# Side-chain swaps in a nanobody against a Gracilibacillus protein

The target was a predicted nucleotidyltransferase from Gracilibacillus, possibly just one domain of it.

Target sequence: MRMEKLYNQIQNIAKHYFEIEKIVLFGSRAHNDHEDRSDIDLAVIAPKLTETNWFLFTEEIENLETLLKFDLIRWEHAPKELCFEIDKCNETIYLRQRDRN

Starting nanobody, numbered sequentially rather than by an antibody scheme: EVQLQASGGGLVQAGGSLRLSCAASGSFPMINSMAWYRQSPGKERELVAKSVYGVEFYADSVKGRFTISNDAAKNTVDLQMNSLKPEDTAVYYCNAQVDVLVGGRVVEEDVWGQGTQVTVSS

In silico complex, binder last:
């Protein structure tokens, strides 16, 4: 329930950055349902996003009101082994929608 | 609907080369990955090579001999197979993992192409 609101807030921030194509949740979040300060691990797929807009996006995410910490990775800069692990087990929390109307 | 069209199989002598090609067509929001699998007689289907948002991954048995090439603009993936061995004889399958919208939700689906036979003679 709380996580859904947080994911909605992440989605609303991401919409402001048209170069962000997709955001996936990865890591062991499903394992840690008790209070242990597990990070919210997010991988961002955004091949055309500028470094400036990456920093602005991450700052907005990190300013969300939550006790949980974010681990934000940029897919295009991540080590291959991490990308492989993310591919095995992830959940899409944001997918950029096509045109409207 | 999403369709995969694979080509390039055939018969080749050991030590030779072959290039497989796979193209995805249809309407979908995003292709997450494109991959080549193979199935040898008496074995289960196994991953050969995969490209996930441009990041390439290979089975140990083909590293250094096979190269996957992804062209996101054309939605194609090629597999260049060099230094082929009789053990590479198999039916090769193209796979894509694509996002689709079902009732407004994003669902990832596996799409498979027709198999193409690769036979490596000694």
């Amino acid at each position: 329930m709380r996580m859904e609101k947080l994911y909605n807030q992440i989605q609303n921030i991401a919409k402001h950055y048209f170069e962000i194509e997709k955001i996936v949740l990865f890591g062991s979040r499903a394992h840690n349902d008790h209070e242990d300060r597990s990070d919210i691990d997010l991988a961002v797929i955004a091949p055309k996003l500028t470094e400036t807009n990456w920093f602005l996006f991450t700052e907005e995410i990190e300013n969300l009101e939550t006790l949980l910490k974010f681990d934000l990775i940029r897919w295009e800069h991540a080590p291959k082994e991490l990308c492989f692990e993310i591919d095995k087990c992830n959940e899409t929390i944001y997918l950029r929608q096509r045109d409207r109307n | 609907e999403v369709q995969l069209q694979a080509s390039g199989g055939g018969l080749v002598q050991a030590g030779g080369s072959l290039r497989l090609s796979c193209a995805a067509s249809g309407s979908f929001p995003m292709i997450n990955s494109m991959a080549w699998y193979r199935q040898s007689p008496g074995k289960e289907r196994e991953l050969v090579a995969k490209s996930v948002y441009g990041v390439e991954f290979y089975a140990d048995s083909v590293k250094g001999r096979f190269t996957i090439s992804n062209d996101a603009a054309k939605n194609t993936v090629d597999l260049q197979m060099n230094s082929l061995k009789p053990e590479d004889t198999a039916v090769y399958y193209c796979n894509a993992q694509v996002d689709v919208l079902v009732g407004g939700r994003v669902v990832e689906e596996d799409v498979w192409g027709q198999g193409t036979q690769v036979t490596v003679s000694s």

Every structure and outcome here came from computation, and no affinity was measured.

## The contacts around target K22 and L95

Round 1 made two swaps in the starting binder, P29→W in CDR1 and Y53→L in CDR2. P29 had only grazed the target's L95 and R98. Y53 had packed against target K22, I45 and W75, hydrogen-bonding to K22 and, through its backbone, to W75. The predicted verdict on binding was strongly unfavorable. No reliable pose emerged. Leucine lacks tyrosine's broad ring and hydroxyl, a plausible cause, although this round could not separate the swaps.

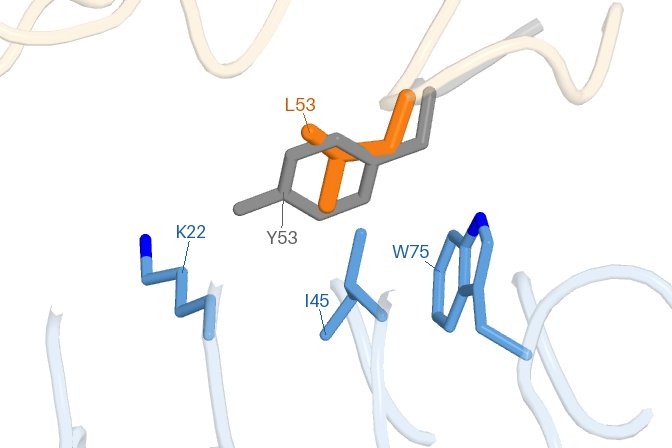
Y53→L beside target K22, I45 and W75, with the old side chain gray, the new one orange and target residues blue. These views use one predicted model apiece and draw its polar contacts as dashes; the text goes by what most predictions agree on, which may be fewer bonds.

Round 2 paired D99→N with L101→T, both in CDR3. Binder D99 had formed a salt bridge with the target's K22 and packed against its L95, while L101 had just brushed its Q97. Predicted affinity fell relative to the current lead, still the starting design. The variant could not be placed confidently. Asparagine keeps aspartate's size without its charge, so losing the salt bridge may have mattered, as may the threonine.

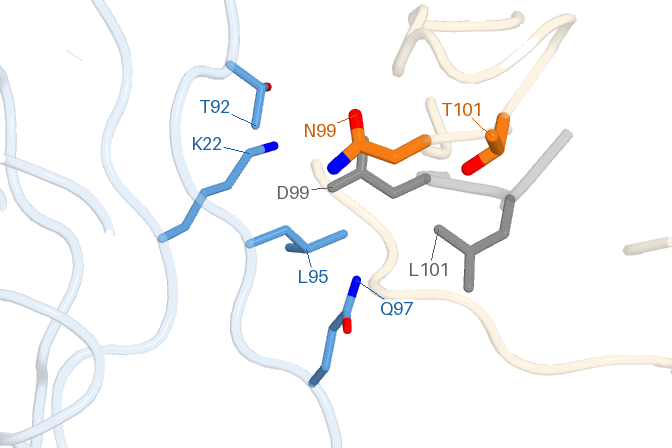
D99→N and L101→T near target K22, T92, L95 and Q97.

Round 3 changed the same K22-pairing aspartate alone, with D99→P. After this swap, the binder was predicted to bind much more loosely. Its position on the target was uncertain. Proline cannot pair with a lysine and also restricts the backbone, and either could have unsettled CDR3.

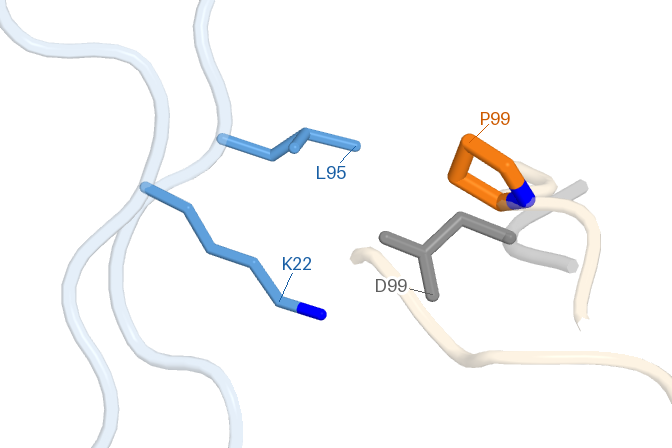
D99→P near target K22 and L95.

## CDR2 and the neighboring loops

Round 4 combined Y53→W with E56→P. The tyrosine had lain against target K22, I45 and W75, and the glutamate had scarcely reached target K80. With these swaps, modelled binding improved, and the variant became the current lead. W53 gave up the hydrogen bond to K22 but kept the other contacts and added the target's V24, while P56 remained marginal. The larger ring probably covered this mostly nonpolar patch better, though proline may have helped by stiffening CDR2.

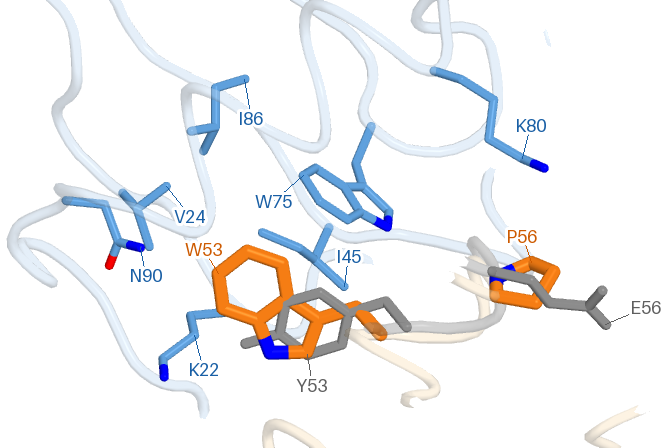
Y53→W and E56→P among target K22, V24, I45, W75 and K80.

Round 5 tried D99→G, removing the side chain that had engaged target K22 and L95. Modelled with the target, this variant seemed a far weaker binder than the current lead. It yielded no trustworthy pose. Glycine offers neither charge nor side-chain packing, and the altered CDR2 evidently could not compensate.

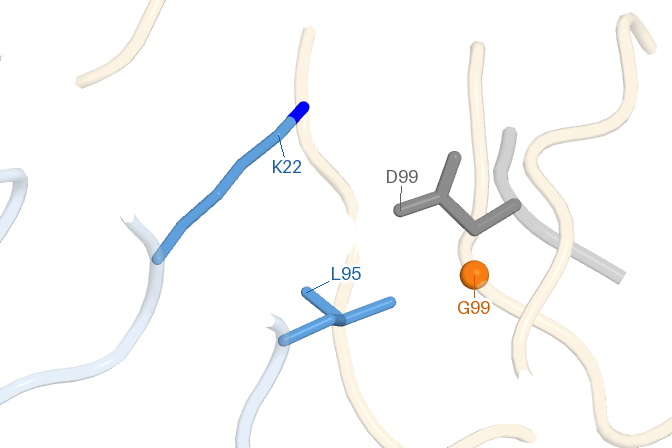
D99→G beside target K22 and L95.

Round 6 applied P29→W alone, where the proline now rested against the target's L95. Predicted binding was about on par with that of the current lead, which was retained. W29 packed against target L95, Q97, R98 and R100, hydrogen-bonded to the backbone of R96, and bonded to R98 through its own backbone. These extra contacts brought no evident gain. The tolerance of tryptophan did, however, point toward Y53→L as the problem in round 1.

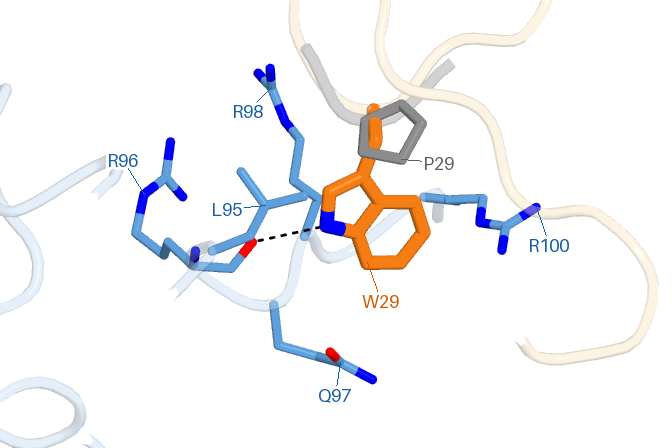
P29→W alongside target L95, R96, Q97, R98 and R100.

Round 7 made V106→S in CDR3, where the valine had also leaned on target L95. The computed verdict on binding was unfavorable. Serine hardly reached the leucine, suggesting that a small polar group was a poor replacement for valine's branched hydrocarbon at this hydrophobic contact.

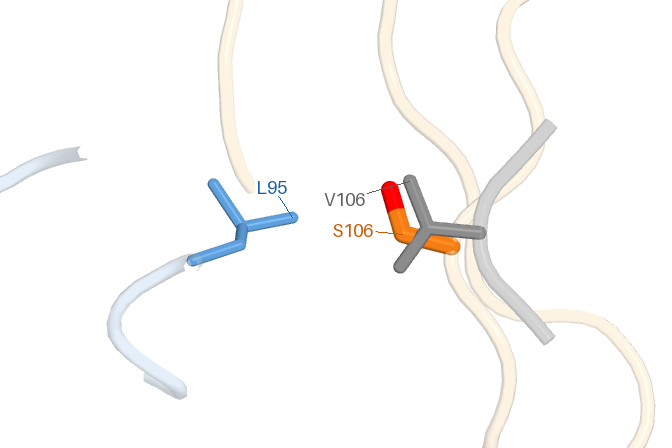
V106→S next to target L95.

Round 8 joined N32→D in CDR1 with W53→Y. N32 had hydrogen-bonded to target K22, and W53 had covered target K22, V24, I45 and W75. Predicted affinity dropped below that of the current lead. D32 formed a salt bridge with K22, and binder V106 picked up target T92. Y53 hydrogen-bonded to K22 but lost V24 and the backbone bond to W75. The smaller ring may have been responsible, or a second acid near K22 may have been unhelpful.

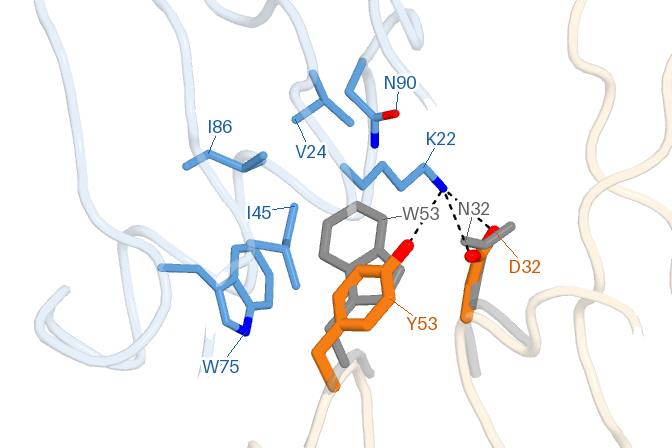
N32→D and W53→Y around target K22, V24, I45 and W75.

## The target helix and the adjoining surface

Round 9 introduced V55→T in CDR2. The valine had packed against the target's loop residue W75 and helix residues K80 and C83. After the swap, the binder was expected to bind more tightly, and it became the current lead. T55 preserved all that packing and added a hydrogen bond to W75. Threonine has nearly valine's shape, so its hydroxyl probably gained a partner without disturbing the fit.

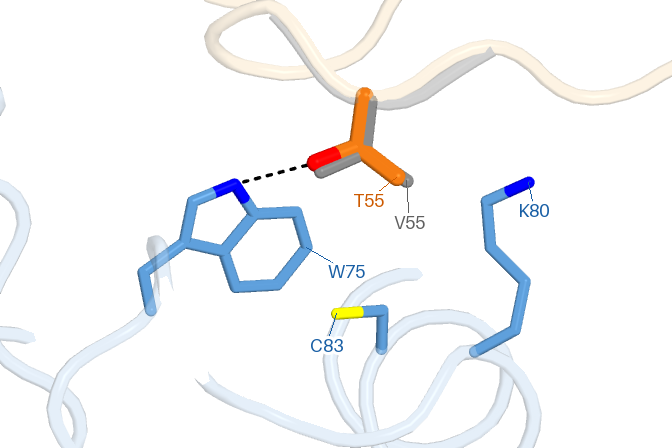
V55→T among target W75, K80 and C83.

Round 10 combined K50→Y and F57→K in CDR2. Both faced the target helix, K50 in a salt bridge with D87 and F57 against C83 and F84. With this pair, predicted binding weakened sharply. Y50 made only a hydrogen bond to D87, and K57 kept F84 but lost C83. Binder T55 traded K80 for F84, and binder P56 lost a backbone hydrogen bond to K80 present in the current lead. Removing a charge pair and an aromatic ring together apparently loosened the hold on the helix.

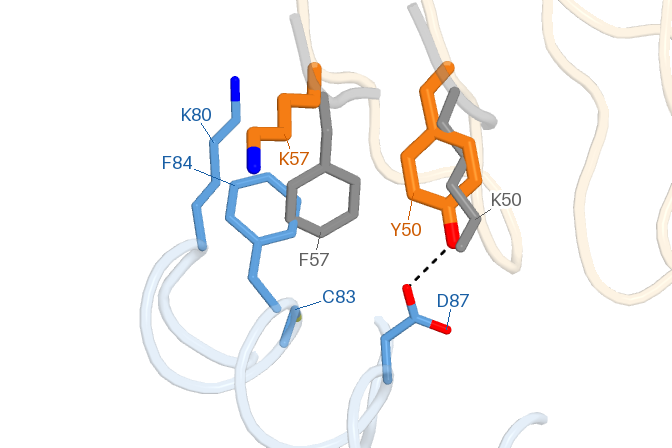
K50→Y and F57→K facing target K80, C83, F84 and D87.

## The charge pairs and the W75 patch

Round 11 made N32→Q and D99→Y, replacing the binder's hydrogen-bond and salt-bridge partners of target K22. The modelled variant appeared to be a much weaker binder. No dependable pose was found. Both replacements were larger and neither was negatively charged, so crowding and the lost charge were both possible causes.

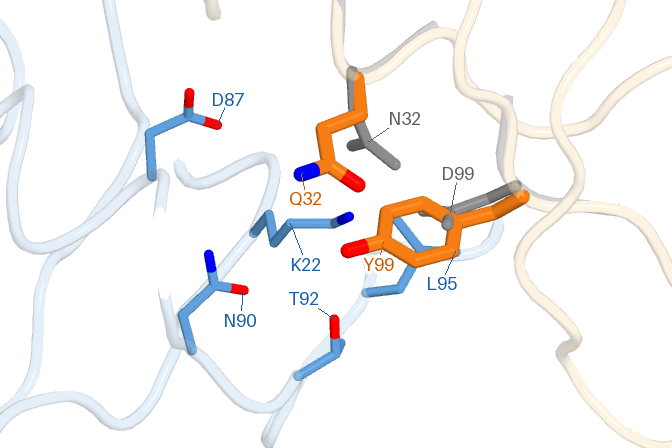
N32→Q and D99→Y near target K22, T92 and L95, with the variant laid onto the earlier design's pose.

Round 12 tested W53→Q, at the ring that had spanned target K22, V24, I45 and W75. Predicted binding was far worse than that of the current lead. The complex could not be modelled with confidence. As leucine had hinted earlier, this patch seemed to need a broad aromatic face, which a flexible, polar glutamine cannot supply.

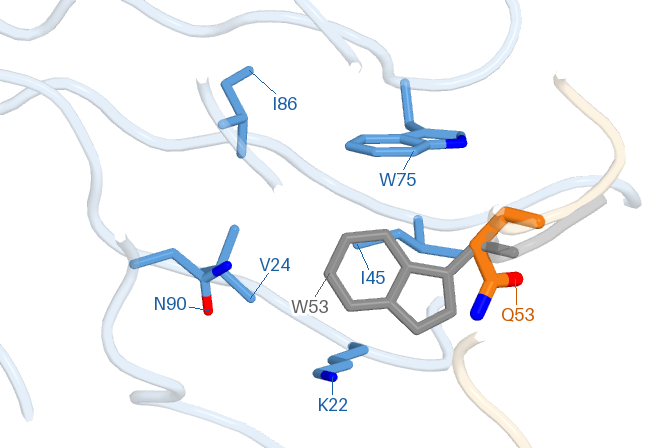
W53→Q among target K22, V24, I45 and W75.

Round 13 paired K50→R with D99→G, altering the binder's salt bridges to target D87 and K22, respectively. The predicted verdict on binding was heavily unfavorable. The binder's placement was left unresolved. Because D99→G alone had done similar damage in round 5, the result said little about arginine at position 50.

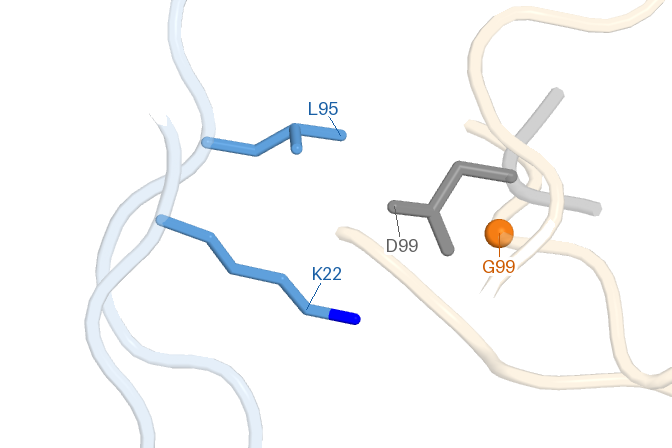
D99→G shown with target K22 and L95.

Round 14 changed the lysine paired with target D87 by itself, using K50→N. For this variant, computed affinity declined relative to the current lead. The shorter, neutral asparagine made only slight contact with D87. Position 50 therefore seemed to benefit from lysine's reach, its positive charge, or both.

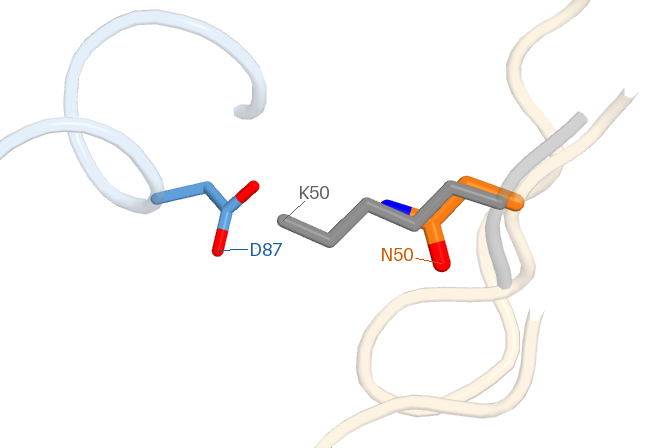
K50→N opposite target D87.

Round 15 made D99→E, lengthening by one carbon the acid that had met target K22 and L95. After this swap, the model indicated much looser binding. E99 kept the salt bridge and added a hydrogen bond to target T92, but no longer packed against L95. Charge alone was apparently insufficient, and aspartate's shorter length probably let it satisfy K22 while fitting against the leucine.

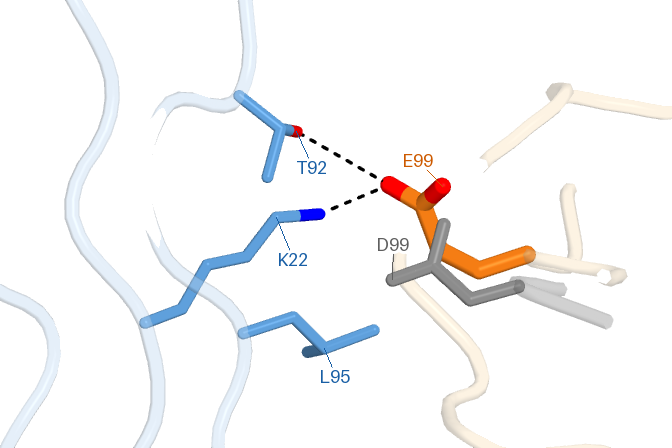
D99→E among target K22, T92 and L95.

Round 16 tried D99→Q at the same contact with target K22 and L95. With glutamine, expected binding weakened greatly. Q99 hydrogen-bonded to K22 and T92 but lost the salt bridge and the L95 packing. Binder P29 and V106 also came away from L95, and binder M30 from K22. New contacts of W53 with target I86 and V106 with target T92 did not compensate. The longer, neutral side chain seemed to displace its neighbors.

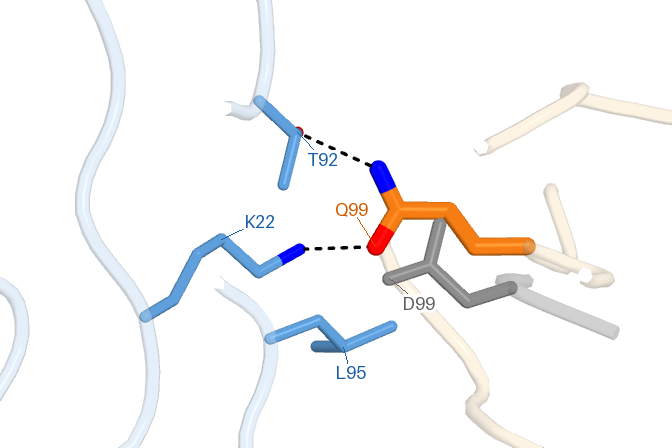
D99→Q among target K22, T92 and L95.

## The CDR1 edge and the CDR2 contact with W75

Round 17 introduced P29→R, where the proline had packed against target L95. In the modelled complex, the variant seemed a stronger binder, and it became the current lead. R29 kept the L95 contact and hydrogen-bonded to the backbone of target R96. Arginine suits such a site, having a hydrocarbon stem and a polar tip. Yet tryptophan had also bonded to that backbone without benefit, so the contacts did not fully explain the gain.

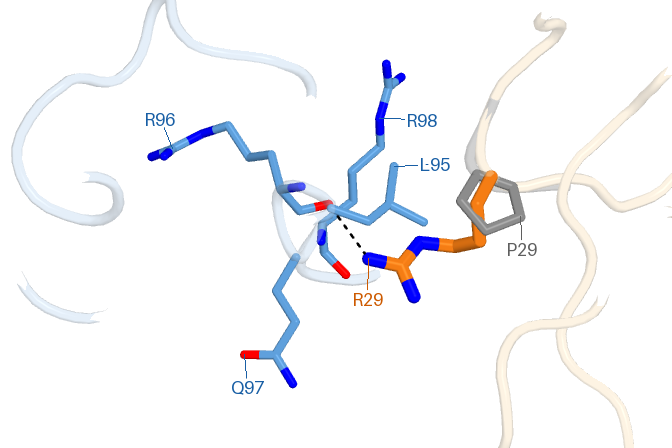
P29→R beside target L95, R96, Q97 and R98.

Round 18 combined V52→I with W53→Y. V52 had packed against target W75 and D87, and W53 against target K22, V24, I45 and W75, each also making a backbone hydrogen bond to W75. Predicted binding was worse than that of the current lead. I52 added target F84, while Y53 again gained a hydrogen bond to K22 but lost V24 and its backbone bond. Binder P56 lost its bond to K80, and binder F57 its contact with C83. The echo of round 8 implicated tyrosine, though isoleucine's bulk may also have shifted CDR2.

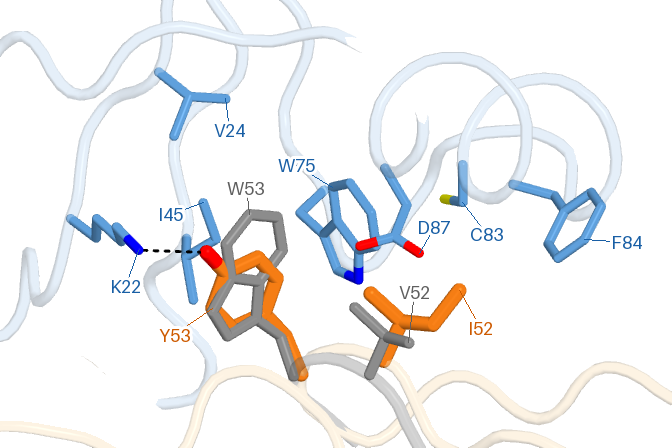
V52→I and W53→Y near target K22, V24, I45, W75, F84 and D87.

## The interface as a whole

The best design was the lead from round 17, carrying P29→R, Y53→W, V55→T and E56→P. It had a confidently modelled interface and was predicted to bind far better than the starting nanobody.

Final sequence: EVQLQASGGGLVQAGGSLRLSCAASGSFRMINSMAWYRQSPGKERELVAKSVWGTPFYADSVKGRFTISNDAAKNTVDLQMNSLKPEDTAVYYCNAQVDVLVGGRVVEEDVWGQGTQVTVSS

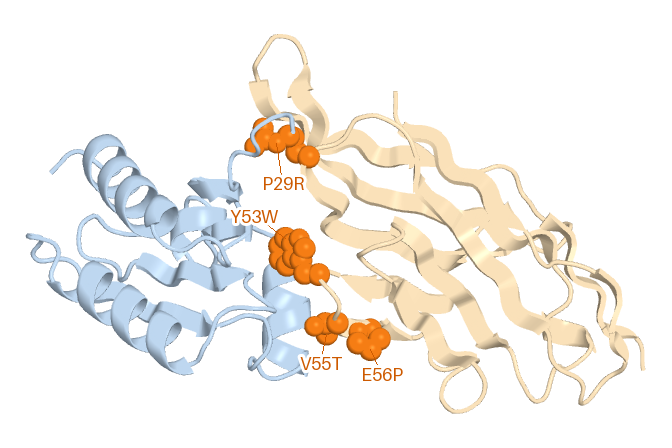
The final complex, with the target pale blue, the binder pale orange and the side chains that differ from the start as orange spheres.

The predictions favored two anchors above all. One was aspartate at binder position 99, paired with target K22 and packed against target L95. The other was a large aromatic ring at binder position 53, preferably tryptophan, covering target K22, V24, I45 and W75.

Along the target helix, they favored a binder lysine at 50 opposite D87 and a threonine at 55 that could pack while hydrogen-bonding to nearby W75. Around target L95, they favored binder valine at 106 and arginine at 29. The binder's N32, V52, P56 and F57 also belonged to the best interface, but were never varied alone, and M30 was never varied at all.

The changes to avoid, by these predictions, were any tested replacement of binder D99, even glutamate, a nonaromatic residue at 53, a short neutral one at 50, and a small polar one at 106. Extra contacts were no guarantee of improvement, especially when they came at the expense of existing packing.